The target is a DUF4376 domain-containing protein.

Target sequence: MKYFIDKNDNNQIYAYEDEVSDEQIKTGLTPISEEEFNSLINPPKSEEELLNEAKELKINEINTKKENILNGGFSFKGKIYQSSNEDQLRINGAVTNALVNPNLIPYIDWIALDNSTTRFSVDEFKLFASSMAYFVQETIFKASALKEKARNAQSKEELDLIVWESEK

Starting nanobody, numbered sequentially along the chain: QLQLVESGGGLVQPGGSLRLSCEASGFPFIIFILGWYRQAPGKQRELVAFIEGLDWAKYADSVKGRFTISRDNAKNTVYLQMNSLRPEDTAIYYCAARNPGVGFDDGYWGKGTPVTVSS

All structures and effects described here are computed predictions, with no binding measurements behind them.

## Trial 1: Phe32 and Asn99

The nanobody receives tryptophan in place of Phe32 in CDR1 and proline in place of Asn99 in CDR3. Predicted affinity is about the same. Trp32 only grazes target Tyr134, against which phenylalanine rested, while Pro99 meets target Glu138. The pose shifts, and contacts gained by binder Pro100 may offset those lost by Ile31 and Leu54. The starting sequence remains the working design.

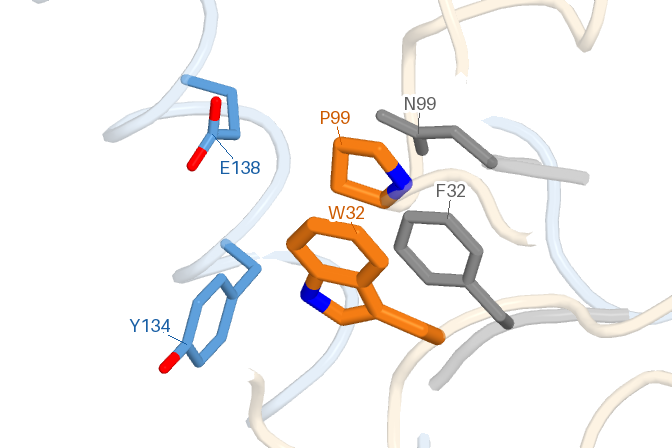
Trp32 and Pro99 near target Tyr134 and Glu138, with old side chains gray, new ones orange and target residues blue. In every panel, a dashed line is a polar contact in that particular model; a bond that most other predictions lack is treated as absent in the text.

## Trial 2: Trp56 and Asp106

With aspartate in place of Trp56 in CDR2 and glutamate in place of Asp106 in CDR3, the nanobody is predicted to bind more weakly. Trp56 normally lies against target Lys77 and Gly78, and Asp106 forms a salt bridge with target Lys168. The variant has no reliable pose, so lost aromatic packing is only a possible cause. Neither swap is kept.

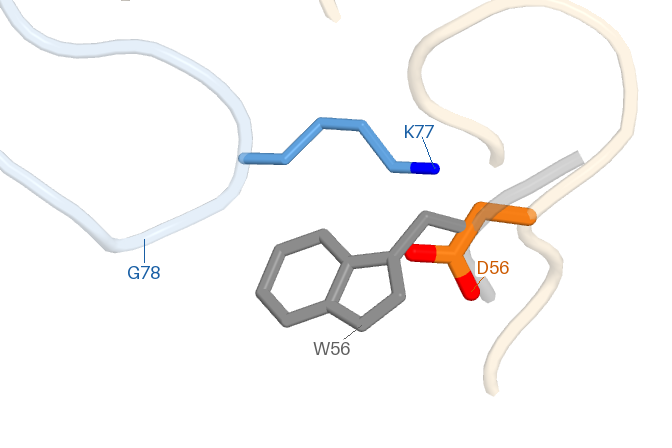
Aspartate in place of Trp56, beside target Lys77 and Gly78.

## Trial 3: Ile31

Phenylalanine in place of Ile31, in CDR1, is expected to reduce affinity. Isoleucine fits against Ser131 and Tyr134 on a target helix. A larger, rigid ring may not suit that space, although the variant's placement is too uncertain to tell. Ile31 stays.

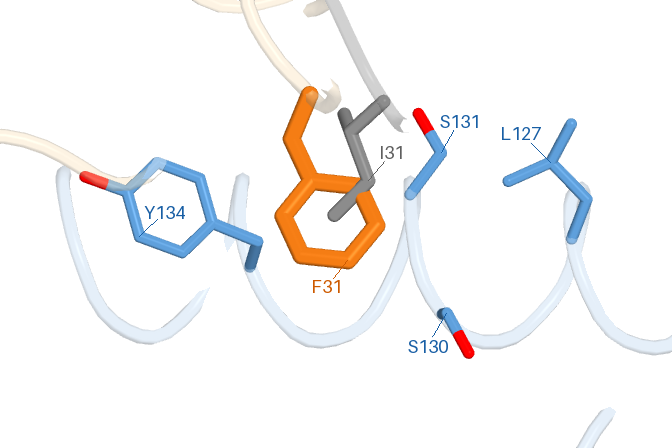
Phenylalanine in place of Ile31, near target Leu127, Ser131 and Tyr134.

## Trial 4: Glu52

CDR2 takes aspartate in place of Glu52, and the predicted effect is strongly negative. Glutamate rests against target Lys77 and hydrogen-bonds to its backbone, whereas the variant cannot be placed with confidence. Aspartate keeps the charge but is one methylene shorter, which suggests that reach matters here. Glu52 is retained.

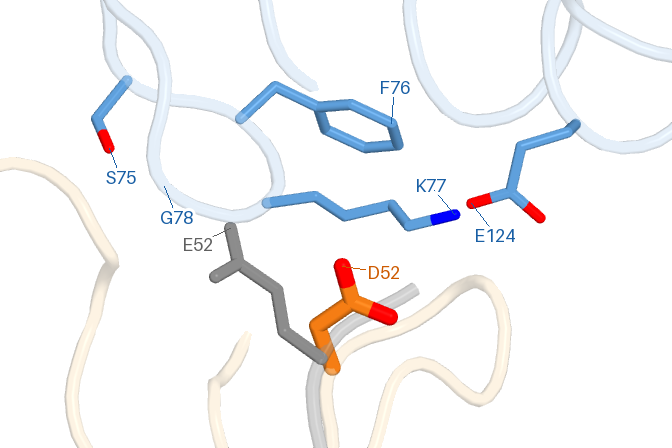
Aspartate in place of Glu52, overlaid on the earlier pose near target Phe76 and Lys77.

## Trial 5: Asp106

Glutamate in place of Asp106, now alone, leaves predicted affinity essentially unchanged. The longer side chain loses the salt bridge to target Lys168, so that pairing appears dispensable. This also points to the Trp56 swap as the likelier liability in trial 2. The working design keeps Asp106.

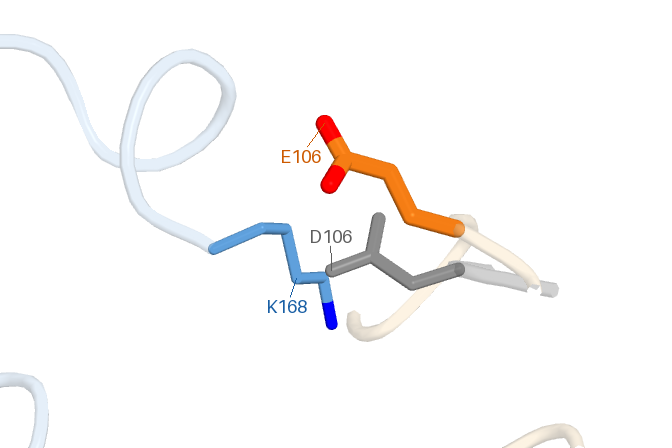
Glutamate in place of Asp106, with target Lys168.

## Trial 6: Trp56 and Val102

Aspartate in place of Trp56 is paired with arginine in place of Val102 in CDR3. The predicted effect is neutral. Asp56 forms a salt bridge with target Lys77 but approaches the like charge of target Glu124. Where valine made only glancing contacts, Arg102 pairs with target Glu138 and hydrogen-bonds to the backbone of target Lys168, though it sits near the target's positive Lys142.

The pose shifts, and binder Glu52 loses its hydrogen bond, so that bond alone may not explain trial 4. Gains and losses plausibly cancel, and neither swap is adopted.

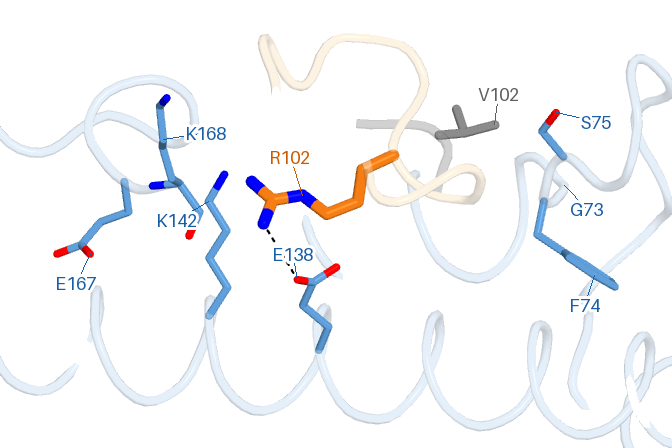
Arginine in place of Val102, among target residues including Glu138, Lys142 and Lys168.

## Trial 7: Ile31 and Trp56

Threonine in place of Ile31 and glutamine in place of Trp56 are together predicted to destabilize the complex greatly. Both make a packing residue more polar, one facing target Ser131 and Tyr134, the other target Lys77 and Gly78. Less nonpolar surface may be buried, but no dependable pose emerges and the two effects cannot be separated. Both swaps are dropped.

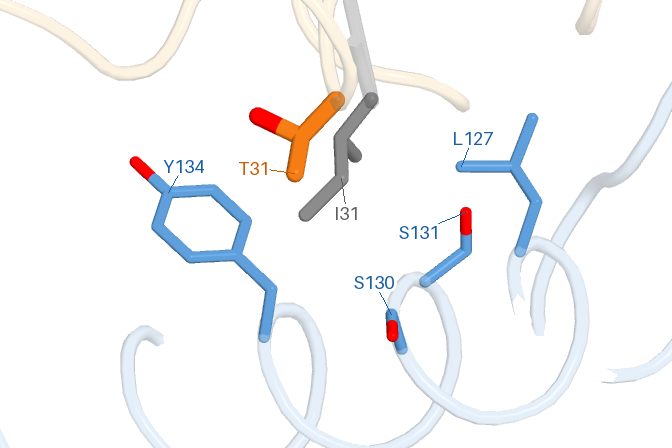
Threonine in place of Ile31, overlaid on the earlier pose near target Ser131 and Tyr134.

## Trial 8: Glu52 and Phe104

This variant carries glutamine in place of Glu52 and, in CDR3, histidine in place of Phe104. Predicted affinity is far lower. Glutamine removes the charge beside target Lys77, and histidine makes the ring lying against target Glu138 and Lys142 smaller and more polar. Either could be responsible, and the new contacts are uncertain. The working design is unchanged.

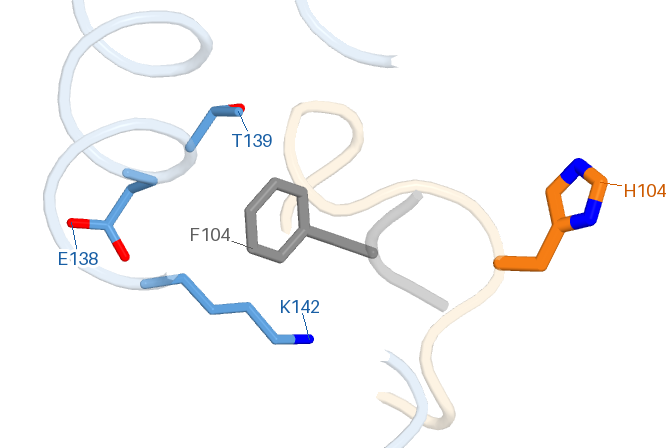
Histidine in place of Phe104, overlaid on the earlier pose near target Glu138, Thr139 and Lys142.

## Trial 9: Ile30 and Phe32

With leucine in place of Ile30 and isoleucine in place of Phe32, both in CDR1, the nanobody is predicted to bind about as tightly. Leu30 still meets target Leu127, but Ile32 loses touch with target Tyr134. In the shifted pose, binder Asn99 gains a hydrogen bond to target Glu138, perhaps compensating. The pair is set aside.

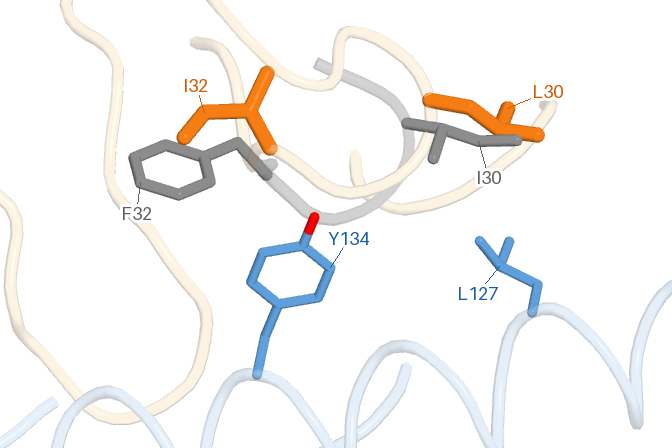
Leu30 and Ile32 after the swaps, with target Leu127 and Tyr134.

## Trial 10: Glu52 and Trp56

Aspartate in place of Glu52, combined with proline in place of Trp56, is expected to reduce affinity sharply. Both original residues contact target Lys77, and without them the pose is unreliable. Asp52 alone had a similarly large predicted cost, so little can be concluded about proline. Neither is carried forward.

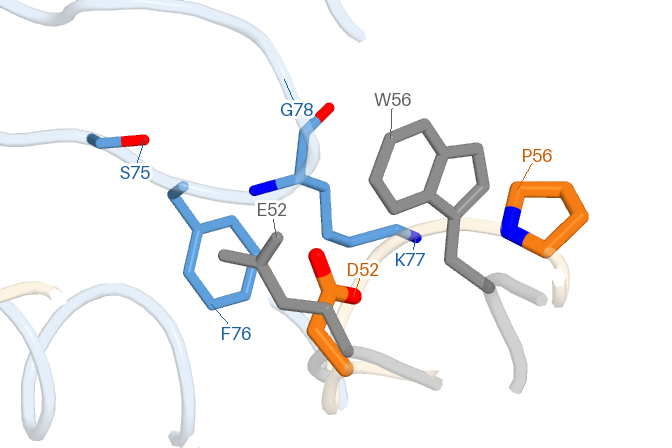
The Asp52 and Pro56 swaps, overlaid on the earlier pose beside target Ser75 to Gly78.

## Trial 11: Asn99 and Val102

CDR3 receives alanine in place of Asn99 and arginine in place of Val102. The nanobody is predicted to bind much more tightly. Both original residues only skimmed the target. Now Ala99 sits against target Glu138, while Arg102 forms a salt bridge with that glutamate, hydrogen-bonds to its backbone and lies along target Lys142.

As the pose shifts, binder Pro100 meets target Ser131 and Tyr134, and binder Asp106 pairs with target Lys142, although CDR1 and CDR2 lose some packing. A closer CDR3 fit probably explains the gain, but neither swap can be credited alone. This variant becomes the working design.

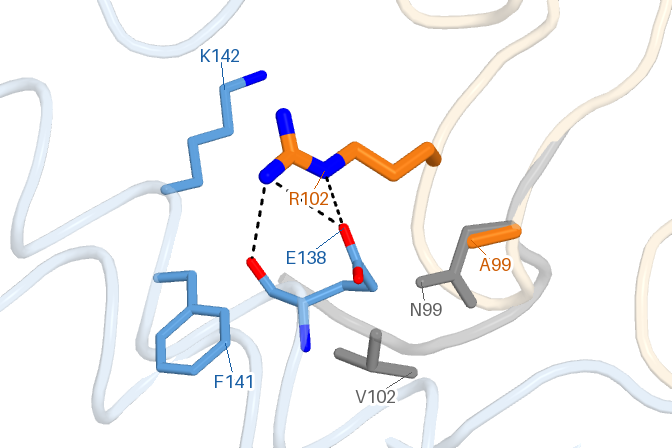
The Ala99 and Arg102 swaps near target Glu138, Phe141 and Lys142, with the old binder overlaid on the new pose.

## Trial 12: Glu52

Leucine in place of Glu52 has a strongly negative predicted effect. In the working design, glutamate touches target Phe76 and Lys77 and hydrogen-bonds to the lysine's backbone. Leucine lacks its reach, charge and hydrogen-bond acceptors, any of which may matter, and yields no trustworthy pose. Glu52 stays.

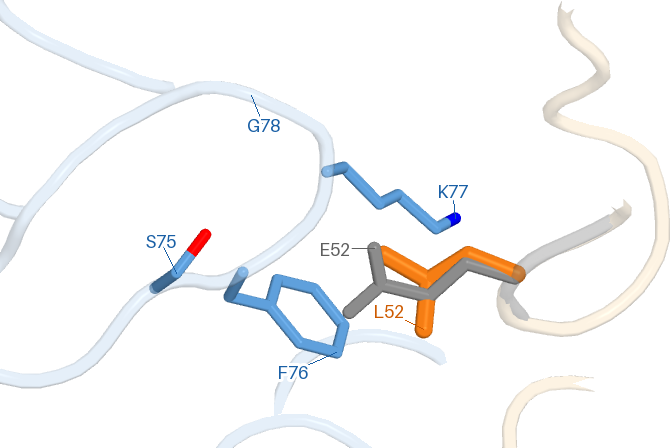
Leucine in place of Glu52, overlaid on the earlier pose near target Phe76 and Lys77.

## Trial 13: Asp105

With glycine in place of Asp105 in CDR3, predicted affinity hardly moves. Aspartate only brushes target Ser166, and glycine is similarly loose beside target Ser166 to Lys168. The side chain seems to contribute little, and the swap is not taken up.

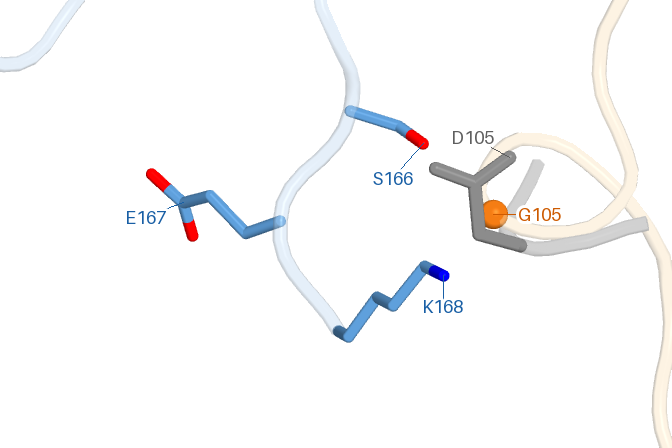
Glycine in place of Asp105, near target Ser166, Glu167 and Lys168.

## Trial 14: Trp56

Aspartate in place of Trp56, tested alone, is predicted to destabilize the complex. Asp56 still touches target Lys77 but no longer covers Gly78. Farther away, binder Ala99 and Arg102 lose their packing against target Glu138, and the salt bridge there disappears. The broad indole ring may help seat the whole nanobody, and it is retained.

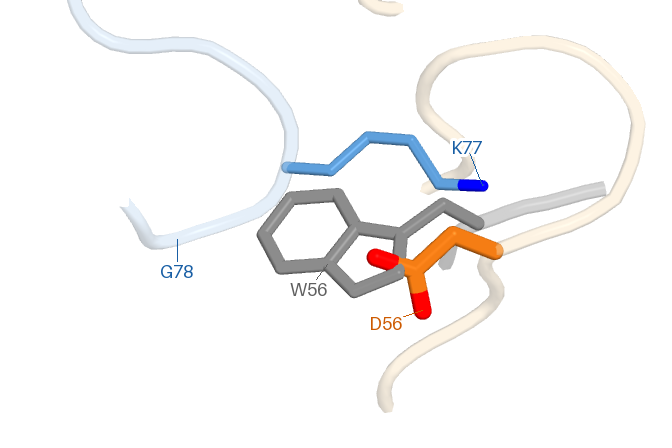
Aspartate in place of Trp56, with target Lys77 and Gly78.

## Trial 15: Gly107

Asparagine in place of Gly107, in CDR3, is expected to enhance affinity. Glycine had no consistent contact, whereas the Asn107 backbone hydrogen-bonds to target Lys168. Because the bond uses the backbone, asparagine may act by restricting the loop's shape.

The pose shifts, bringing binder Ile30 and Leu54 onto target Leu127 and binder Ile31 onto target Ser131. Binder Ala99 and Arg102 give up their packing and salt bridge with target Glu138, so these appear replaceable. Asn107 joins the working design.

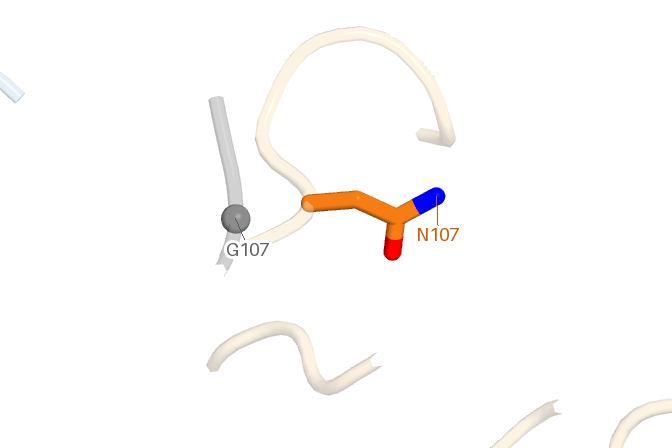
Asparagine in place of Gly107, with the old binder overlaid on the new pose.

## Trial 16: Glu52 and Leu54

CDR2 takes arginine in place of both Glu52 and Leu54, and predicted affinity is far lower. The first swap reverses the charge beside target Lys77, and the second puts a charge where leucine met target Leu127. Repulsion and lost packing are both plausible, but the pose is too uncertain to distinguish them. Both swaps are discarded.

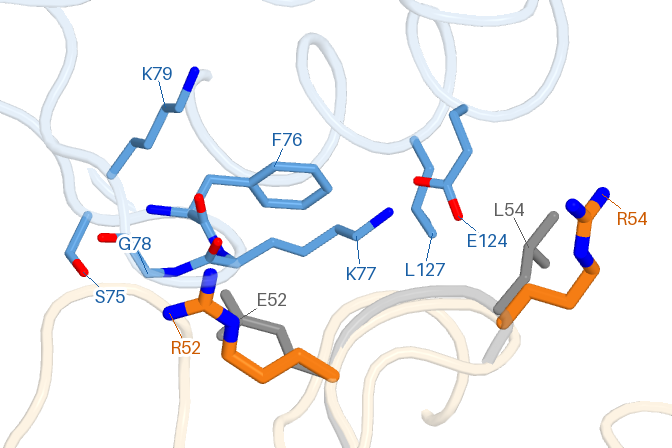
The Arg52 and Arg54 swaps, overlaid on the earlier pose near target Lys77, Glu124 and Leu127.

## Trial 17: Ile30

Methionine in place of Ile30 makes no appreciable difference to predicted affinity. It contacts target Leu127, as isoleucine and leucine do, suggesting that several nonpolar shapes serve here. Ile30 remains.

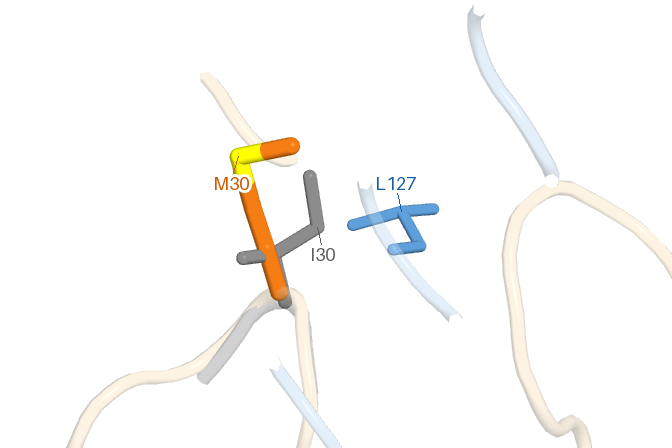
Methionine in place of Ile30, beside target Leu127.

## What the predictions favor

The best design overall carries Ala99, Arg102 and Asn107. It is predicted to bind far more tightly than the start, with moderate confidence in the modelled interface.

Final sequence: QLQLVESGGGLVQPGGSLRLSCEASGFPFIIFILGWYRQAPGKQRELVAFIEGLDWAKYADSVKGRFTISRDNAKNTVYLQMNSLRPEDTAIYYCAARAPGRGFDDNYWGKGTPVTVSS

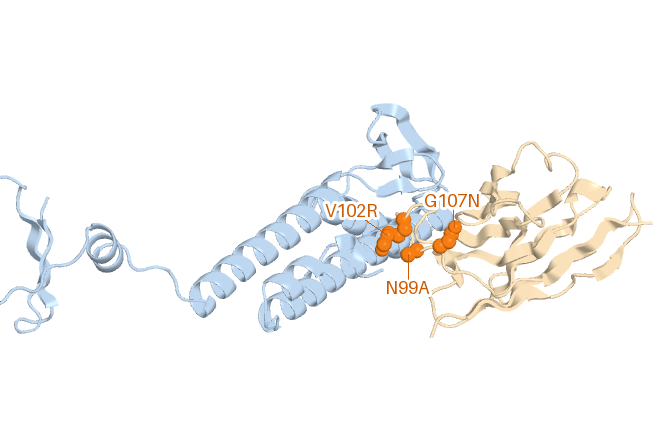
The final complex, with the target pale blue, the binder pale orange and the side chains that differ from the start as orange spheres.

At the target's Phe76 to Gly78 segment, the predictions favor a long acidic side chain at binder position 52 and a broad aromatic one at 56. Every variant lacking Glu52 fares far worse. Along the helix bearing target Leu127, Ser131 and Tyr134, they favor nonpolar packing from binder Pro28, Ile30, Ile31, Phe32, Leu54 and Pro100, with some latitude at positions 30 and 32.

In CDR3, they favor a small residue at 99 together with arginine at 102, and asparagine at 107, whose backbone joins binder Tyr108 in contacting target Lys168. Binder positions 105 and 106 tolerate the single swaps tried. The changes to avoid are shortening Glu52 or removing its charge, putting a bulky ring at position 31, and trading Trp56 for a small acidic residue.